Side-chain swaps in a nanobody against a DUF192 domain-containing protein

The target is a DUF192 domain-containing protein from a Candidatus Woesearchaeota archaeon, possibly just one domain of it: MITNETKSKVLAKDVIICDNVWLSMRGLMFRKELQKGQALLIDLHKDRSAGIHMFFVNFPIDVIWLNSEKLVVESIEDVKPFTLKDPKKFARYILELPKGTLKQKPVSFGDRFTFGLR

The starting nanobody, numbered sequentially rather than by an antibody scheme: QVQLQESGGGLVQAGGSLRLSCAASGYTLSNDPVGWYRQAPGKEREFVAAISSSGITKYADSVKGRFTISRDNAKNTVYLQMNSLKPEDTAVYYCAAASENLPRGLYWGQGTQVTVSS

Computed backbone of the complex, before any changes:
């Protein structure tokens, strides 16, 4: 379960965790579209350059970048298939959500997140 | 050390053709998706074309039907055949490859200039 503690909003209950190189590299490639309440969480294990690619991700997503303290450093709505997005700040976690999640549950720089299951 | 080297750019009249090459060293292109992006002055880098490890291709709408991406795994090289070139295609063209060492990140080439005169 992924929660914005600052705003008391649950963003996802069904989380796909990418905590190794193979899962993180593949991300959402060739997967079916994320459903409401689902998220993909990439753990890079330290704050670093955290750009993403949408190679062969055939649906748009919303993206949140979090630092090692699980604070929001950047977010982007409606990242289109085959685009690239590079955050301007280092991040440890990349949270990928269904398009429209951030419209309904906006986030702000510095919002604190928790990952309820680990 | 991973290096991607683009070549084949140049000056061409509208309606002409160019073939770009992206050769890799220190990295096997056949295992992962490879793409072409371009950047015109004052604009963000935009998607042009991509090819998966299995040969599935995708194109930006602006180039579909005019550009063809292909790969030669024996030469560790990806090509972009550009036909019916327009002044709007003027940009620096970059080869990008998915990276096992940069989850959700890309290796980039240095770029090759394509200039299409009207």
């Amino acid at each position: 379960m992924i929660t914005n503690e600052t705003k008391s909003k649950v963003l996802a209950k069904d989380v796909i965790i990418c905590d190794n190189v193979w899962l993180s590299m593949r991300g959402l490639m060739f997967r079916k579209e994320l459903q409401k309440g689902q998220a993909l969480l990439i753990d890079l294990h330290k704050d670093r350059s955290a750009g993403i690619h949408m190679f062969f991700v055939n649906f748009p997503i919303d993206v949140i970048w979090l630092n090692s303290e699980k604070l929001v450093v950047e977010s982007i709505e409606d990242v289109k298939p085959f685009t690239l997005k590079d955050p301007k700040k280092f991040a440890r976690y990349i949270l990928e959500l269904p398009k429209g999640t951030l419209k309904q549950k906006p986030v702000s720089f510095g919002d604190r997140f928790t990952f309820g299951l680990r | 050390q991973v290096q991607l080297q683009e070549s084949g750019g140049g000056l061409v009249q509208a309606g002409g053709s160019l073939r770009l090459s992206c050769a890799a060293s220190g990295y096997t292109l056949s295992n992962d998706p490879v793409g072409w992006y371009r950047q015109a002055p004052g604009k963000e880098r935009e998607f042009v074309a991509a090819i998966s490890s299995s040969g599935i291709t995708k194109y930006a709408d602006s180039v579909k039907g005019r550009f063809t991406i292909s790969r030669d795994n024996a030469k560790n090289t990806v090509y972009l055949q550009m036909n019916s070139l327009k002044p709007e295609d003027t940009a620096v063209y970059y080869c990008a490859a998915a990276s096992e060492n940069l989850p959700r990140g890309l290796y980039w080439g240095q770029g090759t200039q394509v200039t299409v005169s009207s």

All structures and binding effects here are model predictions, not experimental findings.

1. The first mutant carries Lys58Tyr in CDR2 and Ala96Tyr in CDR3. The starting nanobody, our initial template, cannot be placed reliably on the target, so its contacts are unknown. The predicted binding call is a loss. The mutant's placement is also uncertain, leaving no contacts to explain why.

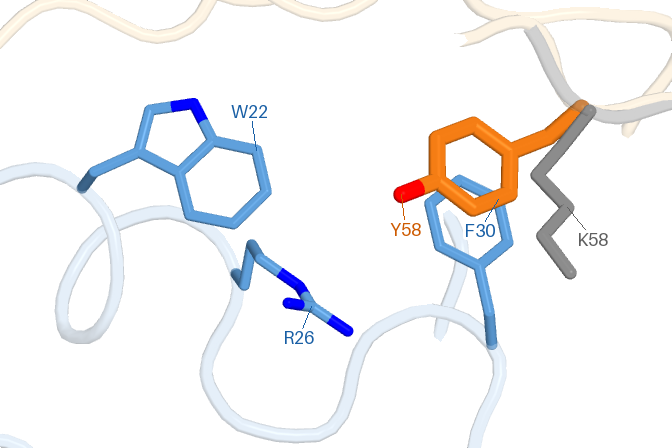
Lys58Tyr near target Trp22, Arg26 and Phe30, with the old binder laid onto the new pose, the old side chain gray, the new one orange and target residues blue. The close-ups each come from a single predicted structure, whose polar contacts are dashed; only those that persist from model to model count as bonds in the text.

2. This mutant combines Ile51Glu and Lys58Leu in CDR2 with Pro103Leu and Leu106Arg in CDR3, again with no known contacts to start from. With these in place, the nanobody is expected to bind worse. It still has no dependable pose, and no single swap can be blamed.

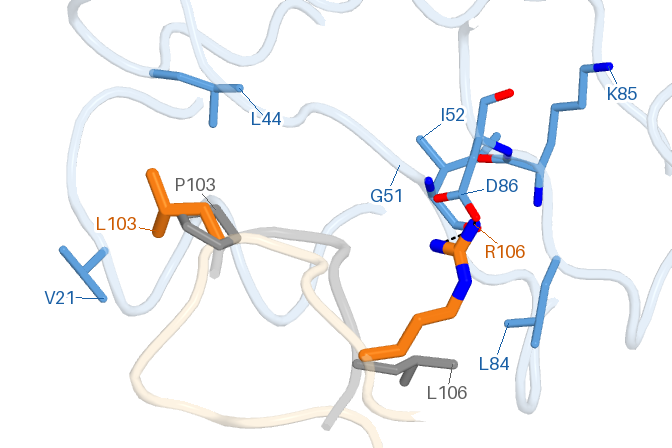
Pro103Leu and Leu106Arg near target Val21, Leu44, Ile52, Leu84 and Asp86.

3. Ile56Leu in CDR2 and Arg104Lys in CDR3 are conservative swaps of residues whose partners are unknown. What they do, in the model, is boost binding, and this mutant becomes the template. A credible pose appears, with Leu56 against target Phe30 and Phe56. Lys104 lies along target Ile42, Gly51, Ile52 and Ile94 and forms a salt bridge with Glu96. A long aliphatic stem with a positive tip probably suits that site, but arginine offers both too, and neither swap can be credited alone.

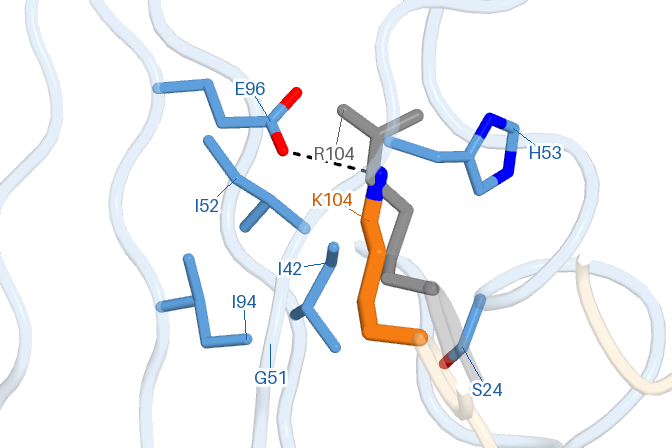
Arg104Lys near target Ile42, Gly51, Ile52, Ile94 and Glu96.

4. Asn31Leu, Leu56Lys, Ala98Tyr and Asn101Thr span all three CDRs. Asn31 and Asn101 graze target Met25 and Val21 respectively, Leu56 rests on target Phe30 and Phe56, and Ala98 meets target His53 and Phe55. For predicted binding, the set is strongly detrimental. The reliable pose disappears, perhaps because lysine brings charge to an aromatic patch or tyrosine crowds a space that fits alanine.

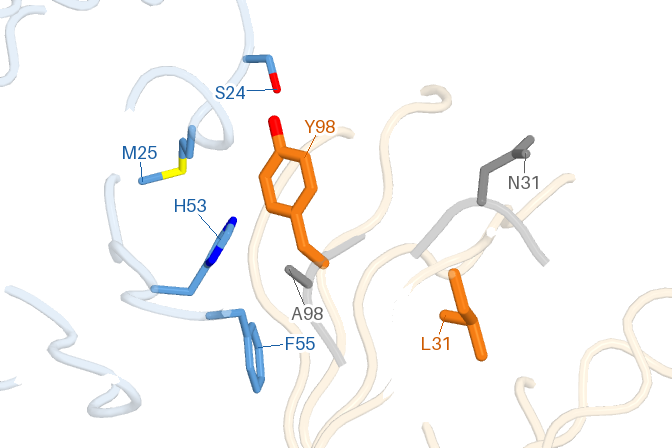
Ala98Tyr and Asn31Leu near target Ser24, Met25, His53 and Phe55.

5. Leu106Phe changes a CDR3 residue that touches target Ile52, His53 and Leu84. Due to this swap, the modelled interaction is greatly reinforced, and Phe106 joins the template. The ring keeps target Ile52 and Leu84, gives up His53, and reaches Gly51, Lys85 and Asp86. Its broad, flat face likely covers this surface more fully than leucine can.

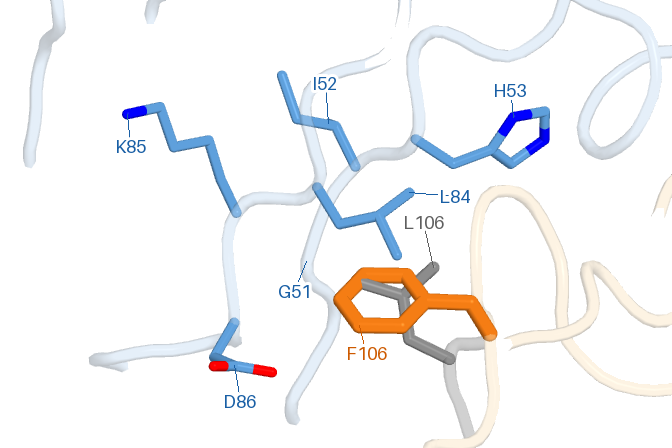
Leu106Phe near target Gly51, Ile52, His53, Leu84, Lys85 and Asp86.

6. Asn31Phe replaces a CDR1 residue that only brushes target Met25. The computed binding call is essentially no change, so the template keeps Asn31. The ring finds no lasting partner, and a hydrophobic group presumably adds little unless it is buried against the target.

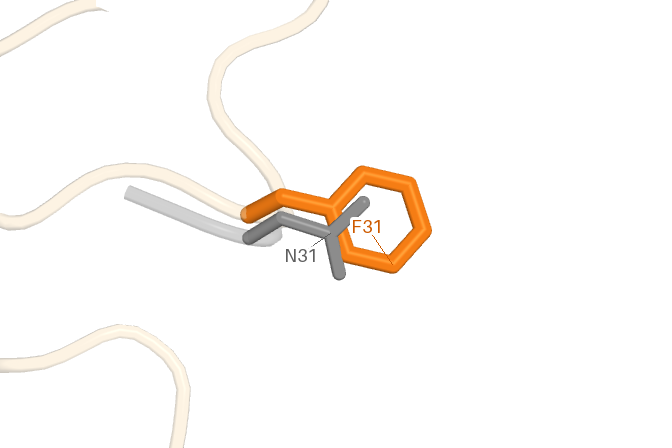
Asn31Phe, with no target residue close enough to draw.

7. Asn31Met, Pro33Leu, Leu56Tyr and Phe106Arg come together. Asn31 is peripheral, Pro33 in CDR1 sits on target Met29, Phe55 and Phe56, Leu56 touches target Phe56, and Phe106 covers the patch around target Ile52 and Leu84. With these swaps, the nanobody is predicted to bind far worse. It can no longer be placed with confidence. Trading the ring at 106 for a charge is a plausible cause, though the other swaps may contribute.

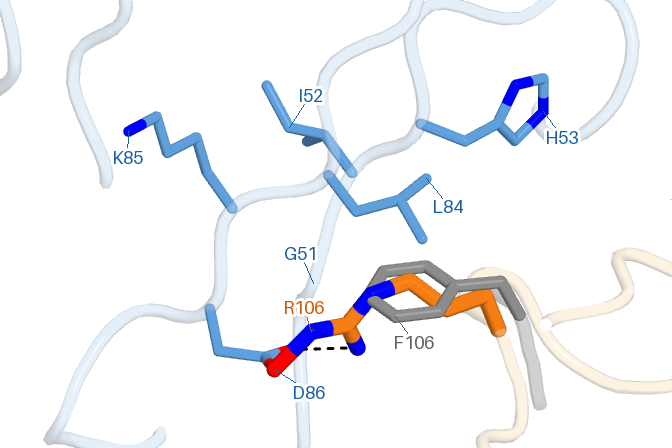
Phe106Arg near target Ile52, Leu84, Lys85 and Asp86.

8. Ala98Ser adds a hydroxyl to the CDR3 methyl group lying against target His53 and Phe55. What this does, basically, is reduce predicted binding. Ser98 retains only target Phe55, and Phe106 loses target Gly51, although Pro103 gains target Ser24 and Lys104 makes a backbone-to-backbone hydrogen bond with target His53. The hydroxyl may be costly to strip of water in this snug spot.

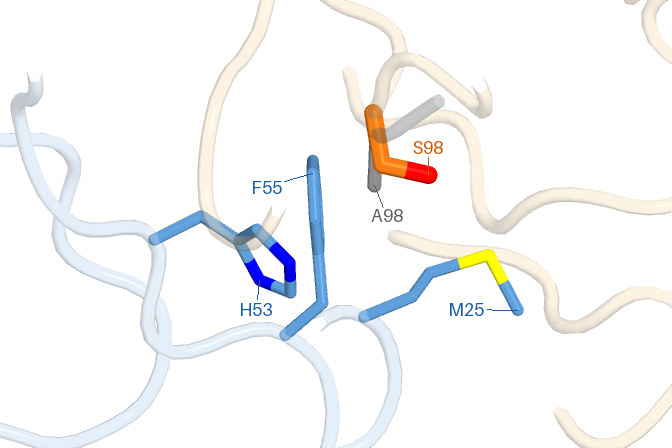
Ala98Ser near target Met25, His53 and Phe55.

9. Pro33Leu, now alone, replaces the CDR1 proline on target Met29, Phe55 and Phe56. For binding to the target, it is predicted to be detrimental. Leucine keeps those partners and adds target Trp22, while target Asp86 gains a salt bridge to binder Lys104 and loses its hydrogen bond to binder Trp108. Extra contacts need not mean a better fit: that hydrogen bond, or proline's rigidity, may matter more.

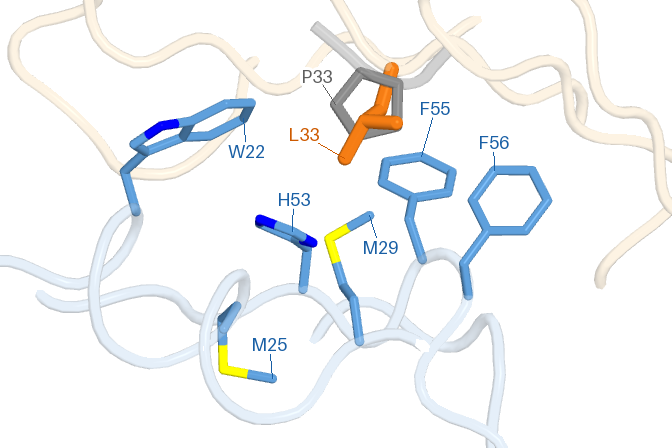
Pro33Leu near target Trp22, Met29, Phe55 and Phe56.

10. Gly35Asn in CDR1 and Ser99Asp in CDR3 alter residues that skim target Phe55 and Met25 respectively. Due to the pair, the computed interaction is badly undermined. Asn35 now presses on target Phe55, while Asp99 stays marginal. Binder Tyr37 gains target Phe82, but Ala50 loses target Phe55 and Phe106 loses target Lys85. Asparagine may disturb the neighboring packing, though the new charge could also hurt.

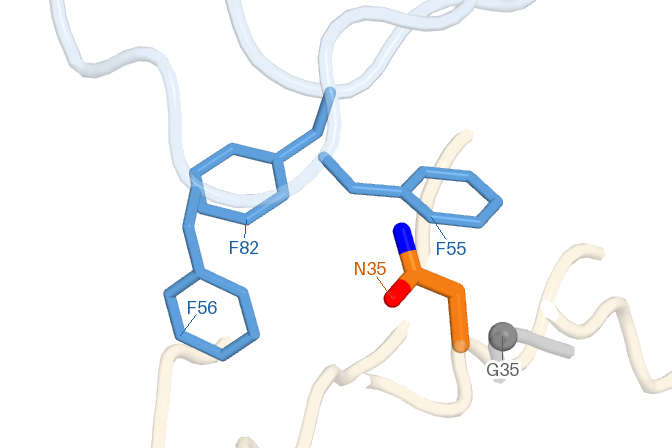
Gly35Asn near target Phe55, Phe56 and Phe82.

11. Ala50Val, Leu56Asn and Lys58Gly in CDR2 accompany Ser99Ala in CDR3. Ala50 nestles among target Phe55, Phe56 and Phe82, Leu56 meets target Phe56, Lys58 meets target Phe82, and Ser99 grazes target Met25. The predicted call is a large loss. No trustworthy pose remains, possibly because the swaps crowd position 50 while removing nonpolar surface at 56 and 58.

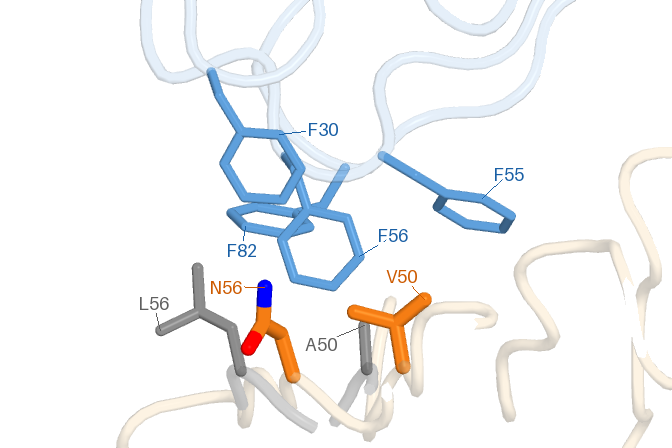
Ala50Val and Leu56Asn near target Phe30, Phe55, Phe56 and Phe82.

12. Ile51Ala and Phe106Val shorten a CDR2 residue at the edge of target Phe56 and the CDR3 residue spanning target Gly51, Ile52 and Leu84 through Asp86. With both in place, the nanobody is expected to bind much worse. Ala51 remains marginal, and Val106 reaches only target His53 and Leu84. Binder Gly105 gains a backbone hydrogen bond with target Gly51, but Trp108 loses its bond to target Asp86. Valine is probably too small here, although Ala51 might also loosen the nanobody's own core.

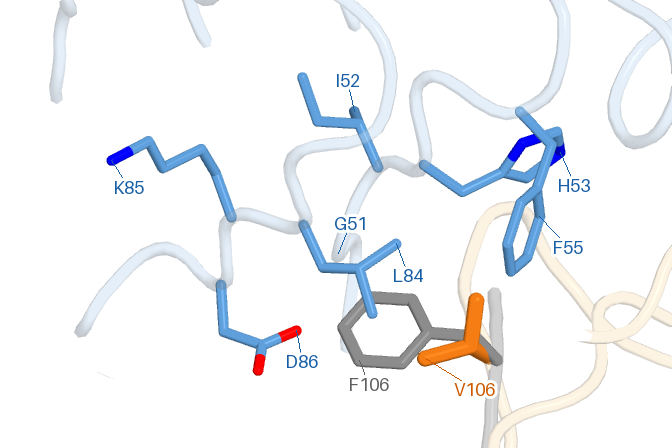
Phe106Val near target Ile52, His53, Leu84 and Asp86.

13. Glu100Asn, Asn101Glu, Lys104Arg and Gly105Ser all fall in CDR3. Glu100 brushes target Val21, Trp22 and Met25, Asn101 has no steady partner, and Gly105 skims target His53. Lys104 touches target Ile42, hydrogen-bonds to the His53 backbone and pairs with Glu96. What the swaps do is boost predicted binding, and all four enter the template. The restored Arg104 keeps the salt bridge, bonds backbone to backbone with target His53, and lies against Ile42, Ile52 and Ile94. Asn100, Glu101 and Ser105 touch the target only lightly. Binder Leu102 now settles on target Leu44, Arg48 and Ala50, while Phe106 loses target Gly51. The loop may be better seated overall, but no swap's share is isolated.

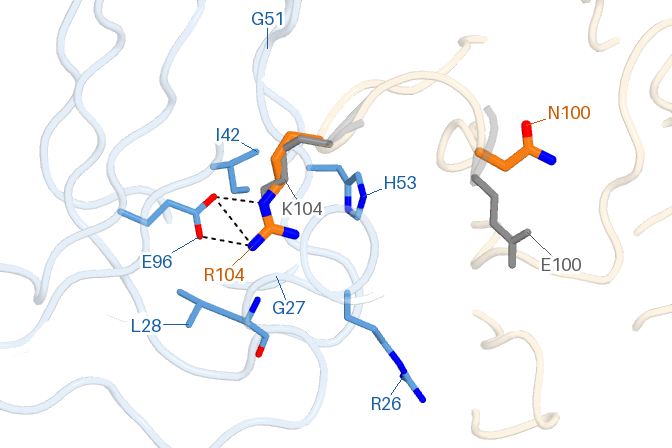
Lys104Arg and Glu100Asn near target Arg26, Ile42, His53 and Glu96.

14. Ser54Gly removes a CDR2 side chain with no stable target contact. For modelled binding, it is about neutral, and the template stays. Glycine makes no contact either, suggesting that this position lies outside the interface.

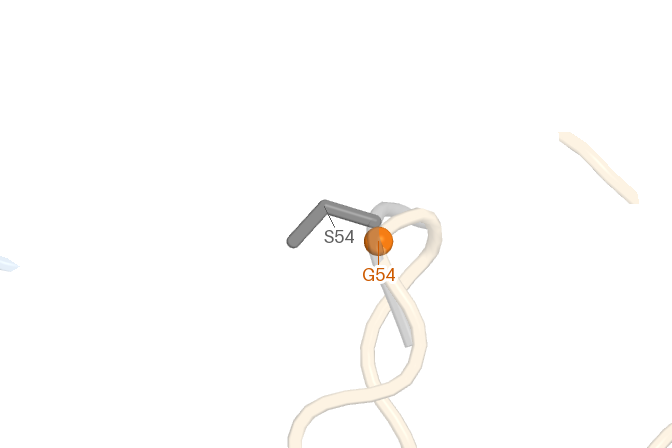
Ser54Gly, with no target residue near enough to show.

15. Ser52Trp enlarges a CDR2 residue that sits against target Phe56. Due to this swap, the predicted interaction is severely undermined. The pose becomes uncertain, most likely because an indole cannot fit where serine does. An aromatic neighbor does not guarantee room for another ring.

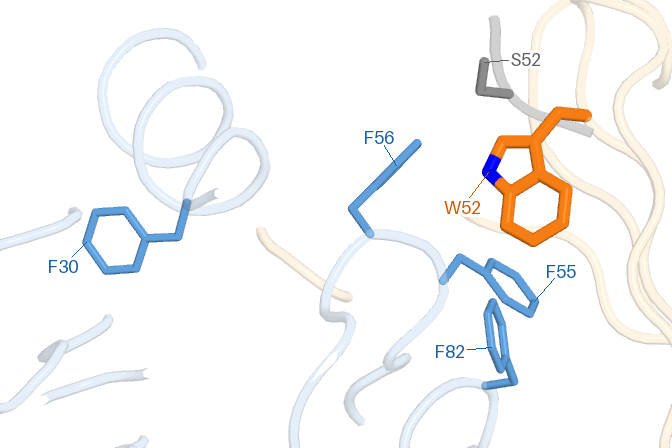
Ser52Trp near target Phe30, Phe55, Phe56 and Phe82.

16. Ser30Glu in CDR1 is paired with Ser54Gly, and neither serine engages the target consistently. The computed binding call is little or no change, and neither swap is kept. The new residues also lack steady partners, which probably explains why even an added charge is tolerated.

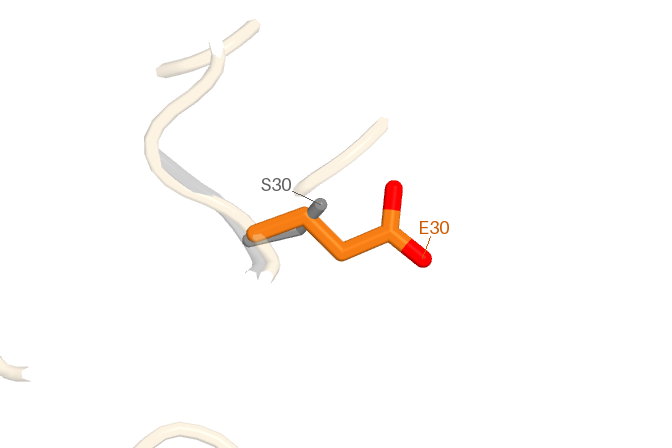
Ser30Glu, with no target residue within drawing range.

17. Lys58Trp replaces the CDR2 lysine lying on target Phe82. With tryptophan in place, the nanobody is predicted to bind worse. Trp58 touches the same phenylalanine, so the contacts do not explain the loss.

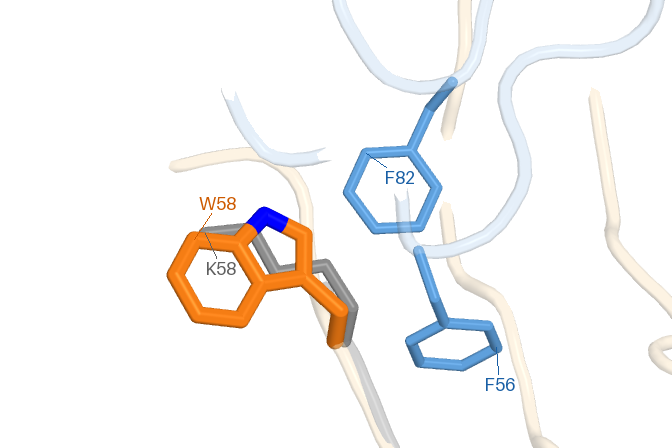
Lys58Trp near target Phe56 and Phe82.

18. Ser99Arg, Arg104Gly, Ser105Tyr and Phe106Ile rework CDR3. Both serines make only glancing contacts, Arg104 joins the target's isoleucines and Glu96, and Phe106 covers target Ile52, His53 and Leu84 through Asp86. What the set does is sharply reduce predicted binding. Gly104 makes backbone hydrogen bonds to target Ser49 and Gly51, Tyr105 meets target Arg48 and Ser49, and Ile106 reaches only target Gly51 and Leu84. Arg99 stays peripheral. Binder Asn100 and Pro103 gain contacts, while Pro33 and Leu102 lose some. The additions probably cannot repay the missing salt bridge and ring.

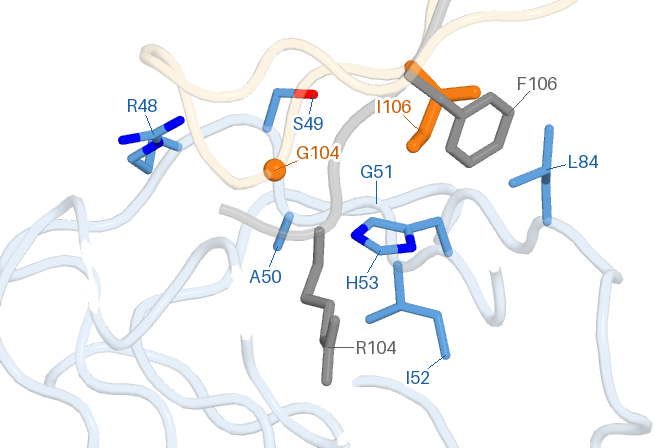
Arg104Gly and Phe106Ile near target Ser49, Gly51, Ile52 and Leu84, with the old binder laid onto the new pose.

The best design is mutant 13, which has a confidently modelled interface and is predicted to bind far better than the start. It carries Ile56Leu, Glu100Asn, Asn101Glu, Gly105Ser and Leu106Phe, with position 104 back at its original arginine.

Its sequence: QVQLQESGGGLVQAGGSLRLSCAASGYTLSNDPVGWYRQAPGKEREFVAAISSSGLTKYADSVKGRFTISRDNAKNTVYLQMNSLKPEDTAVYYCAAASNELPRSFYWGQGTQVTVSS

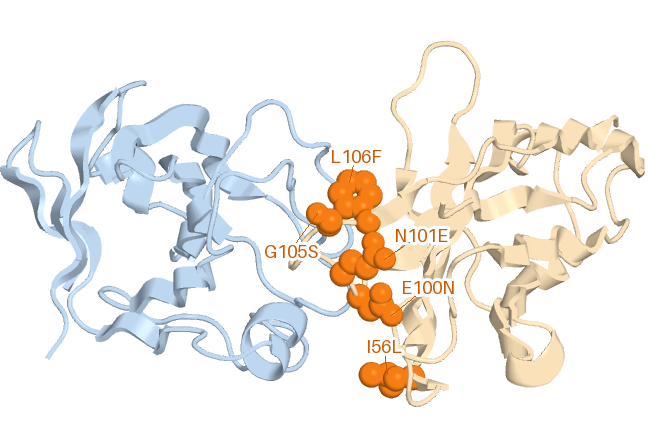
The whole final complex, with the target pale blue, the binder pale orange and side chains that differ from the start as orange spheres.

The predictions favor a CDR3 with two anchors. One is a long, positive side chain at 104 that runs along target Ile42, Ile52 and Ile94 to reach Glu96. The other, supported by a single swap, is phenylalanine at 106, spread over target Ile52 and Leu84. Nearby, nonpolar Leu102 and Pro103 cover the area around target Leu44, and framework Trp108 hydrogen-bonds to target Asp86.

Against the target's aromatic patch of Phe30, Phe55, Phe56 and Phe82, the favored binder has compact residues at Pro33, Gly35, Ala50, Ser52 and Ala98, flanked by Leu56, Lys58 and the framework rings of Tyr37 and Phe47. The predictions argue against extra bulk at 33, 52 or 58, a hydroxyl at 98, and combinations that remove the charge at 104 or the ring at 106. Binder positions 30, 31 and 54 tolerate some change but show no predicted gain.